# Reading a nanobody interface with a DUF2288 protein

The surface this nanobody covers is a mixture of helix, strand and loop, with hydrophobic side chains lying among charged and polar ones. It belongs to our target, a DUF2288 domain-containing protein from Gammaproteobacteria. Every structure here is a prediction, and every statement about binding is inferred from those structures without measurement.

Target sequence: MNEATERDPQIIRQKLNHDTAKIAWSALHEHQQQQSVITVSVDLDLIDVACEFTLDNHEQVKAWLEHAKIEKVSDDQAQAWLAVERELWAVVVAPWILVQEPKPGMN

Starting nanobody: QVQLVESGGGLVQPGGSLRLSCAASRSIIRPADVGWYRQAPGKERESVASHTATGRIYYADSVKGRFTISRDNAKNTVYLQMNSLKPEDTAVYYCTTFNVMEDEESWGQGTQVTVSS

Here is the predicted structure of the unmutated complex.
Amino acid sequence: MNEATERDPQIIRQKLNHDTAKIAWSALHEHQQQQSVITVSVDLDLIDVACEFTLDNHEQVKAWLEHAKIEKVSDDQAQAWLAVERELWAVVVAPWILVQEPKPGMN
Amino acid sequence: QVQLVESGGGLVQPGGSLRLSCAASRSIIRPADVGWYRQAPGKERESVASHTATGRIYYADSVKGRFTISRDNAKNTVYLQMNSLKPEDTAVYYCTTFNVMEDEESWGQGTQVTVSS
């Protein structure tokens, strides 16, 4: 593996997809107080968003923020997820943890 | 809003070293990009080094191999180790942060570095 492959979007997507897991919110809750957990709209592909964070694409991240497609997990949302023991898809792009509610149906 | 205070500047002979520090006023430089810019008299401000929130590091060609940026998140501090200093490194050095999630950019007031025999 070399530096060129470390910046290759396809290689990055493969790693992120492999590292994505369905995790109980209770396991992530302590990180919310550090404001490092970001919720991703079900309209977006979680791995696509994680890839843009990995590549430091601030323009795309700002666009998603402006259209409310991603946002920091609020205290209210965190408590709501605790109350129902929500499971979420999660992927780490340090220092952030990106989470997404599972889509209804298959998965 | 993050307040930034630089320190560690001063007068040094060519070939010498200095270590700049940048302390953040709040306890966290959490998911922010951090960086150092410099401005010499009569010149435009230029990027020297940056350390993105995801860990990527960039240097200007003129300092590559001589300067090293680092961060200590536990101390909310960013460093710039400057080795093999040259007269052309003389400038005011500014610490910067940018938090994309908050659309927040902060700058310190600068610290003078003078390289002269």
């Amino acid at each position: 593996m070399n530096e060129a492959t470390e910046r290759d979007p396809q290689i990055i997507r493969q790693k992120l997809n492999h590292d994505t897991a369905k995790i109980a919110w209770s396991a992530l809750h302590e990180h919310q107080q550090q404001q490092s957990v970001i919720t991703v709209s079900v309209d977006l592909d979680l791995i696509d968003v994680a890839c843009e964070f990995t590549l430091d694409n601030h323009e795309q991240v700002k666009a998603w923020l402006e259209h409310a497609k991603i946002e920091k997990v609020s205290d209210d949302q965190a408590q709501a997820w605790l109350a129902v023991e929500r499971e979420l898809w999660a992927v780490v792009v340090a220092p952030w943890i990106l989470v997404q509610e599972p889509k209804p149906g298959m998965n | 809003q993050v307040q930034l205070v630089e320190s560690g500047g001063g007068l040094v002979q060519p070939g010498g070293s200095l270590r700049l520090s940048c302390a953040a006023s709040r306890s966290i430089i959490r998911p922010a990009d951090v960086g150092w810019y410099r401005q010499a008299p009569g010149k435009e401000r230029e990027s020297v080094a940056s350390h993105t929130a995801t860990g990527r590091i960039y240097y200007a060609d003129s300092v590559k191999g001589r300067f090293t940026i680092s961060r200590d998140n536990a101390k909310n501090t960013v460093y710039l180790q400057m080795n093999s200093l040259k007269p052309e490194d003389t400038a005011v050095y500014y610490c910067t942060t940018f938090n994309v999630m908050e659309d927040e950019e902060s700058w310190g007031q600068g610290t003078q570095v003078t390289v002269s025999s």

Residues are numbered sequentially along each chain, without an antibody numbering scheme. Each design makes one mutation in the incumbent, the best binder so far.

## CDR3 and the target's helical face

Computed scoring of F98G against the target places it far below the incumbent. The binder's Phe98, in CDR3, rests against target His58, and with glycine there the model finds no reliable pose. Removing the ring probably takes away both that packing and some support for the loop.

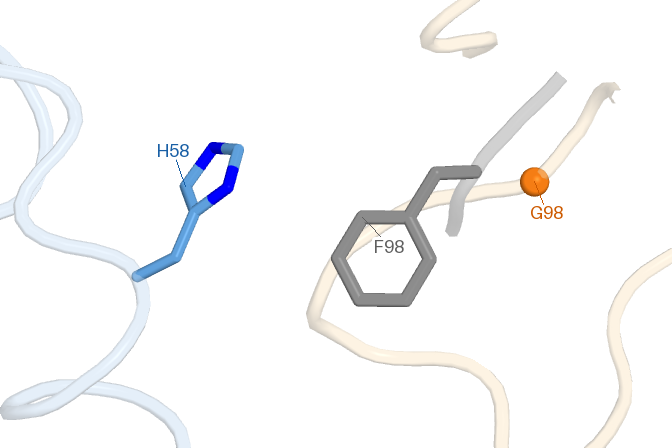
F98G beside target His58, with the old side chain in gray, the new one in orange and target residues in blue. Each close-up shows one of several predicted models, with close polar atoms joined by dashes; only those that persist from model to model count as bonds in the text.

Assuming the binder acquires F98Y, the complex is predicted to be more stable. Tyrosine sits against target His58 just as phenylalanine does. Its hydroxyl may suit the polar surroundings, but no new contact explains the gain. Tyr98 is carried forward.

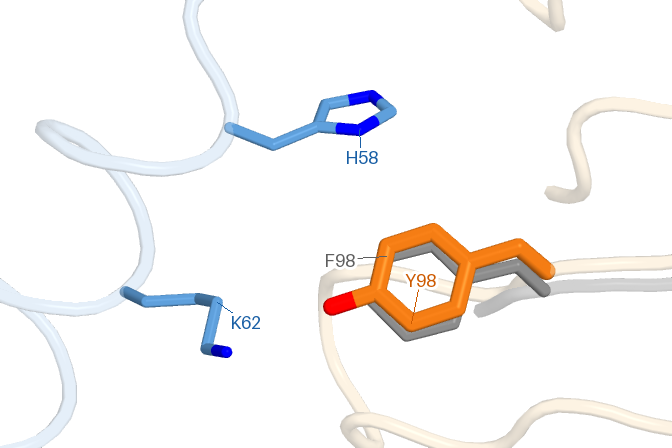
F98Y with target His58 and Lys62.

From what the model says, M101L likely has no effect on binding. Met101 of CDR3 lies in a hydrophobic patch formed by target Ile38, Phe53, Leu65 and Trp96. Leucine keeps all four partners and also touches target Lys72, so an aliphatic side chain of similar size seems to serve equally well. The incumbent keeps methionine.

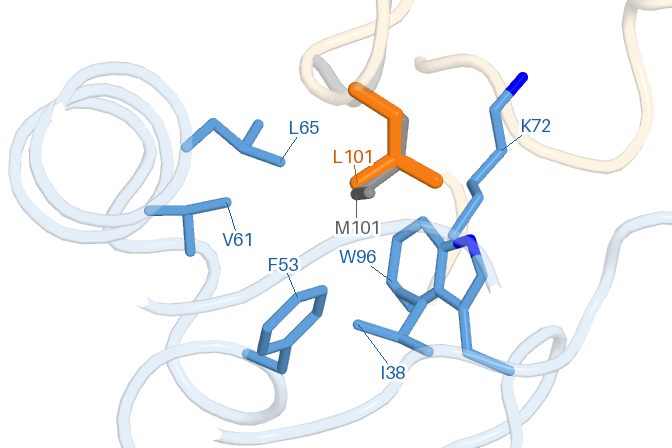
M101L among target Ile38, Phe53, Val61, Leu65, Lys72 and Trp96.

## CDR2 and CDR1 around target Asp56 and Pro95

A53S may render the binder less potent at binding than the incumbent, according to the prediction. Ala53 of CDR2 nestles against target Pro95 and Trp96. Serine keeps only the proline contact, while binder Pro31 now meets the tryptophan. A hydroxyl is probably a poor match for these largely nonpolar rings.

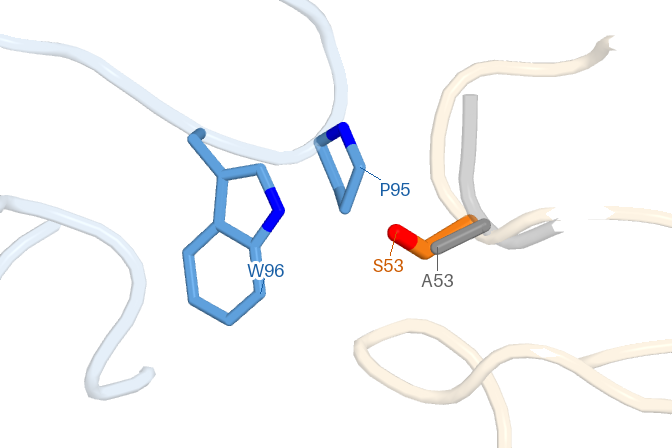
A53S next to target Pro95 and Trp96.

If we introduce T52D, we expect much looser binding. Thr52 of CDR2 hydrogen-bonds to target Asp56 and packs against it, whereas the aspartate design cannot be placed with confidence. The likely cause is that a hydrogen-bond donor gives way to a negative charge facing another negative charge.

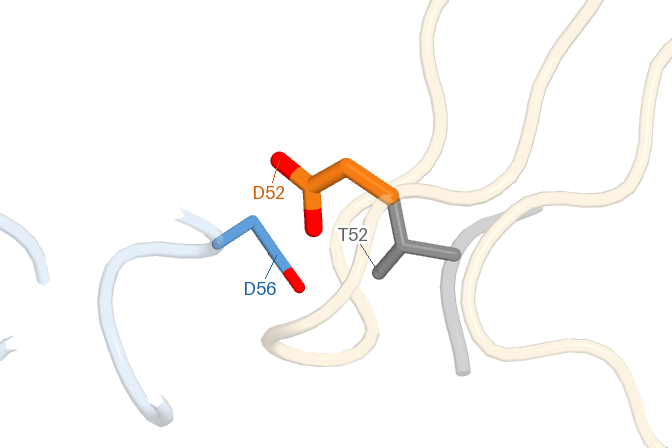
T52D laid onto the earlier design's pose, beside target Asp56.

The computed ranking puts D33S far below the incumbent. Asp33 of CDR1 lies close to the like charge of target Asp56, but it also hydrogen-bonds to target His58. Serine removes the charge, yet no dependable complex emerges. We infer that the histidine interaction is worth more than the repulsion costs.

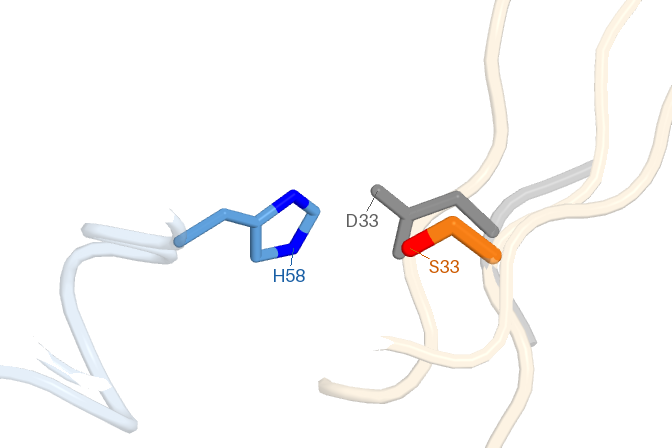
D33S near target His58.

Should the binder acquire A53F, the modelled complex becomes much less stable. Alanine's fit against target Pro95 and Trp96 gives way to an uncertain pose. Phenylalanine is nonpolar, as those neighbors would suggest, but it is probably too large for the space.

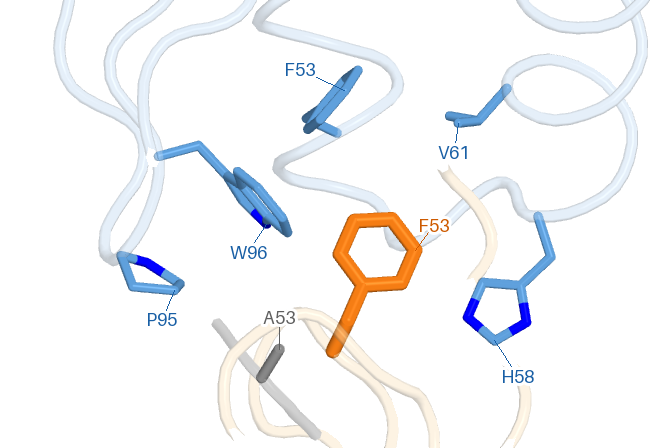
A53F with target Phe53, His58, Val61, Pro95 and Trp96.

The model says that T54M likely diminishes binding sharply. The binder's Thr54, in CDR2, supplies another hydrogen bond to target Asp56. Methionine is longer and has no hydroxyl to offer, which may be why this design finds no convincing placement.

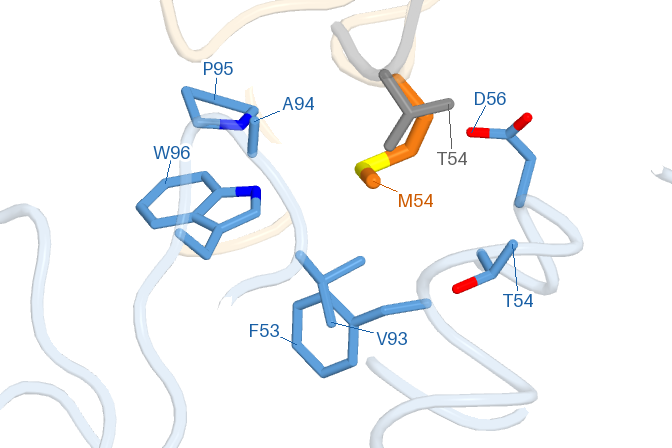
T54M with target Phe53, Thr54, Asp56, Val93, Ala94, Pro95 and Trp96.

T54K may leave the binder far less potent, on the predicted evidence. Lysine could in principle replace threonine's hydrogen bond with a salt bridge to target Asp56, but the model settles on no trustworthy arrangement. Opposite charge is apparently not enough when the side chain is so much longer.

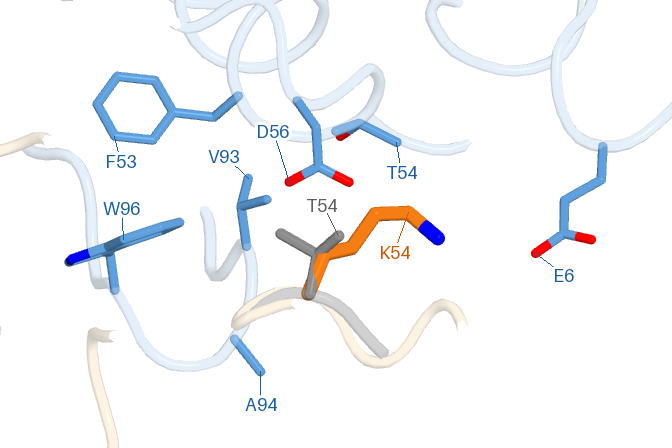
T54K with target Glu6, Phe53, Thr54, Asp56, Val93, Ala94 and Trp96.

With T54F, the prediction is for much looser binding. The ring cannot reproduce the hydrogen bond to target Asp56, and the pose is again unresolved. Together, these substitutions suggest that binder position 54 needs a short hydrogen-bond donor, although they do not separate the effect of size from that of the lost hydroxyl.

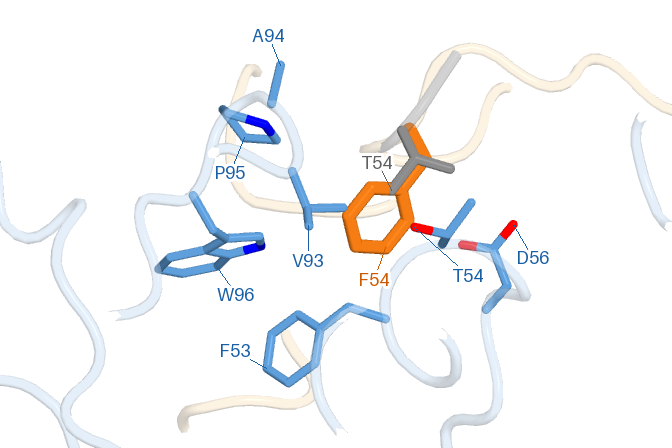
T54F with target Phe53, Thr54, Asp56, Val93, Ala94, Pro95 and Trp96.

## Near target Gln35 and Trp96

Scoring of E102W in the modelled complex places it below the incumbent. Glu102 of CDR3 forms a salt bridge with target Lys72, while tryptophan packs against that lysine and target Gln35. Elsewhere, binder Pro31 gains contact with target Trp96, binder Ala53 loses it, and binder Arg30 leaves target Pro95. The new packing seems not to repay the lost charge pair and these shifts.

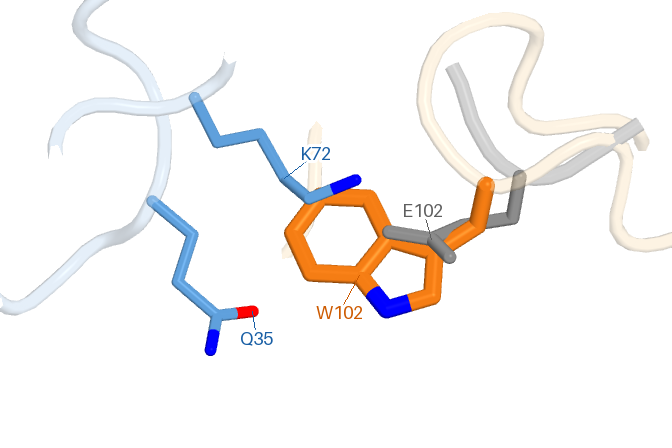
E102W with target Gln35 and Lys72.

Assuming the binder takes on A53K, we expect a much less stable complex. Alanine's contacts with target Pro95 and Trp96 are replaced by no credible binding mode. Lysine is both long and charged, so it plausibly combines the problems of serine and phenylalanine here.

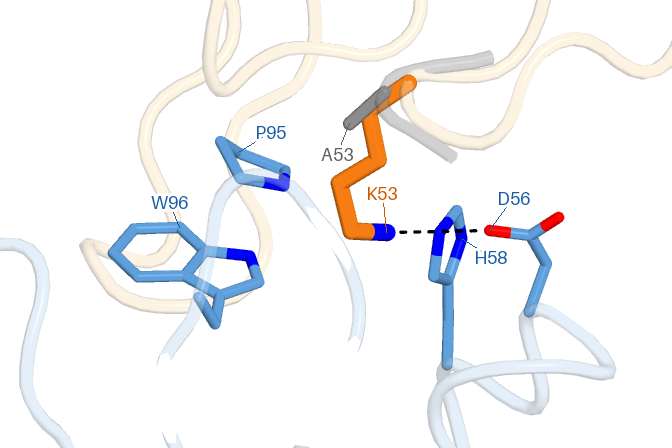
A53K with target Asp56, His58, Pro95 and Trp96.

From what the model says, P31L likely enhances binding. Pro31 of CDR1 only grazes target Pro95 and Trp96, whereas leucine packs against both and reaches target Gln35. Binder Arg30 trades its contact with target Pro95 for a hydrogen bond to the backbone of target Gln34, and binder Val100 loses touch with target Lys62. Fuller coverage of the nonpolar rings probably accounts for the gain, perhaps helped by a freer backbone. Leu31 joins Tyr98 in the incumbent.

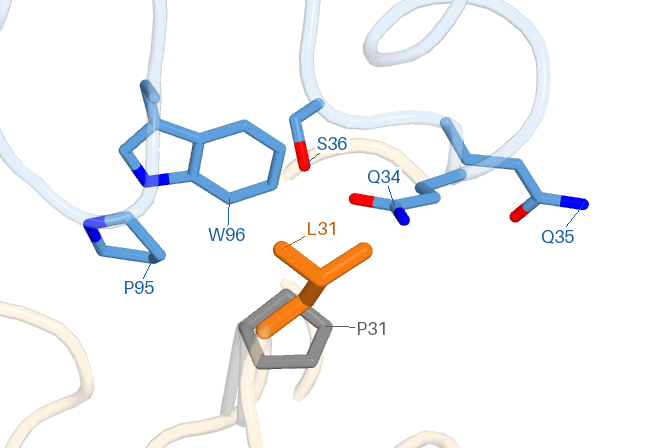
P31L with target Gln34, Gln35, Ser36, Pro95 and Trp96.

## The hydrophobic patch and the surrounding rim

M101F is predicted to make the binder less potent than the incumbent. Phenylalanine retains methionine's contacts with target Ile38, Phe53, Leu65 and Trp96 and adds target Lys72. Leucine has those same partners without a penalty, so the contacts alone do not explain the loss. A rigid, flat ring may fit the patch less well than an aliphatic chain.

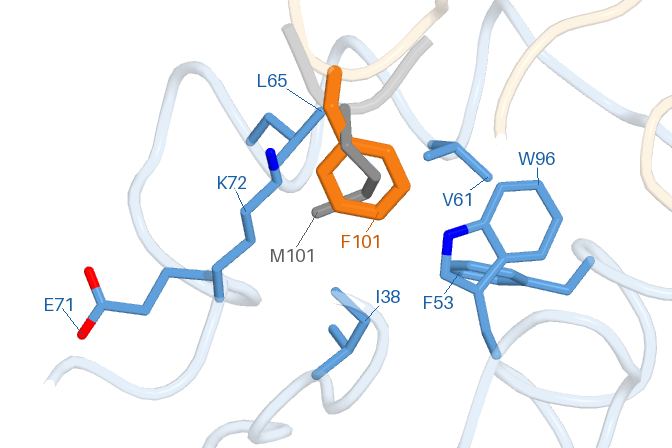
M101F among target Ile38, Phe53, Val61, Leu65, Glu71, Lys72 and Trp96.

If we introduce R56Y, predicted binding holds about steady. The binder's Arg56, in CDR2, forms a salt bridge with target Asp56 and a hydrogen bond to the backbone of target Thr54, but sits near the like charge of target Arg7. Tyrosine gives up both bonds and packs against Arg7 instead. New packing and relief from repulsion may balance the losses. Arginine stays.

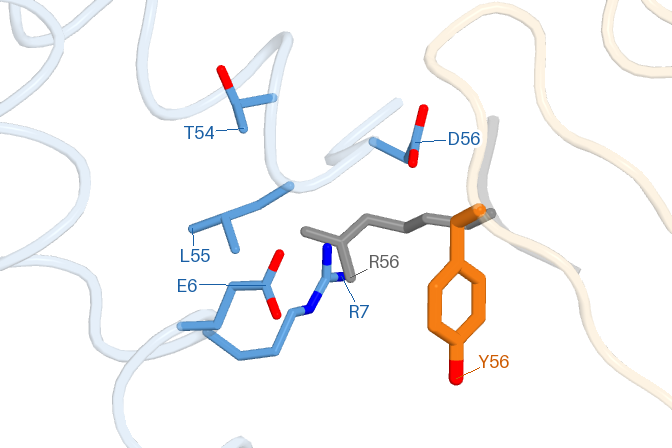
R56Y with target Glu6, Arg7, Thr54, Leu55 and Asp56.

The computed ranking places I28L about level with the incumbent. Ile28 of CDR1 merely brushes target Gln35, and leucine makes no consistent contact with the target. There seems to be little at stake in this swap, and isoleucine is retained.

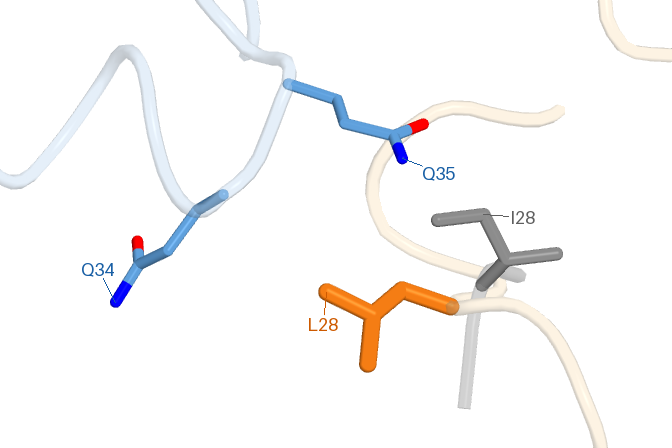
I28L near target Gln34 and Gln35.

If the binder acquires V100Y, the complex is expected to be far less stable. Val100 of CDR3 packs against target His58 and Val61, and tyrosine touches the same pair. Crowding by the larger ring is a plausible cause, though the contacts themselves do not show it.

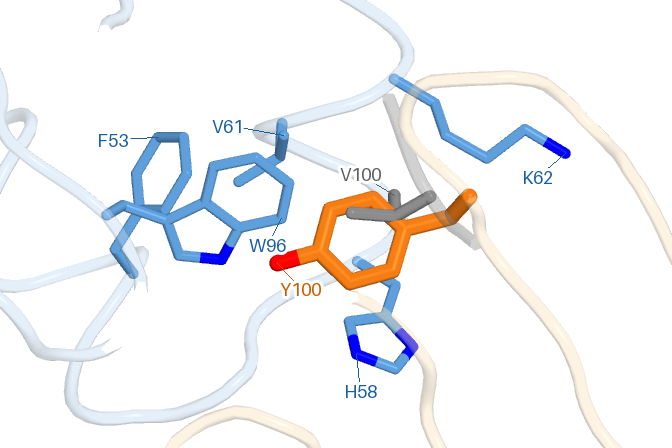
V100Y with target Phe53, His58, Val61, Lys62 and Trp96.

The model indicates that R56V likely diminishes binding. Valine loses arginine's salt bridge and backbone hydrogen bond, and makes only glancing contact with target Arg7 and Asp56. Like tyrosine it removes the repulsion, but it appears too short to supply packing in return.

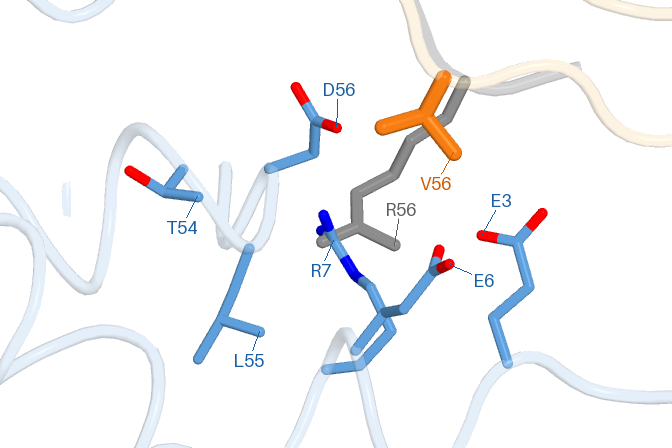
R56V with target Glu3, Glu6, Arg7, Thr54, Leu55 and Asp56.

## What this surface wants

The best design carries F98Y and P31L. It is predicted to bind far better than the starting nanobody, although confidence in its modelled interface is only moderate.

Final nanobody: QVQLVESGGGLVQPGGSLRLSCAASRSIIRLADVGWYRQAPGKERESVASHTATGRIYYADSVKGRFTISRDNAKNTVYLQMNSLKPEDTAVYYCTTYNVMEDEESWGQGTQVTVSS

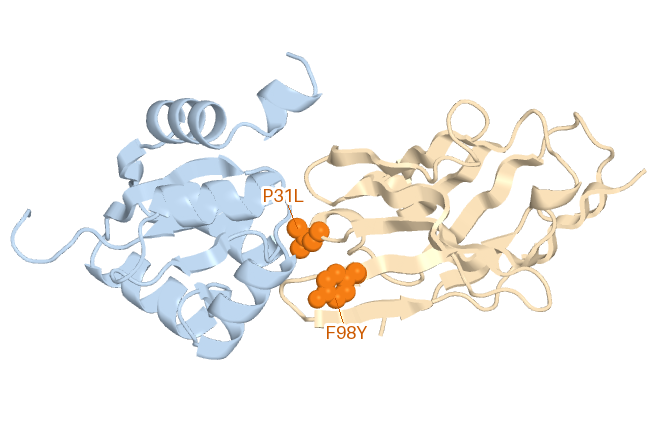
The whole final complex, with the target in pale blue, the binder in pale orange and the side chains changed by P31L and F98Y as orange spheres.

Around target Asp56 and His58, the predictions favor short polar side chains: the binder's Thr52 and Thr54 for the aspartate, and its Asp33 for the histidine. The histidine also wants an aromatic ring at binder position 98, preferably tyrosine, and a compact valine at 100.

On the nonpolar surfaces, they favor leucine at binder position 31 over target Pro95 and Trp96, alanine at 53, and methionine or leucine at 101. At the rim, binder position 56 does best with a side chain long enough to reach the target, either arginine or tyrosine. Binder Glu102 is worth keeping opposite target Lys72, while the salt bridge from binder Asp103 to target Lys62 persists but is untested.

The predictions argue against bulk at binder positions 53, 54 and 100, aromatic rings at 101 and 102, and a negative charge at 52. They also disfavor serine at 33 or 53, and trimming position 56 to valine or 98 to glycine.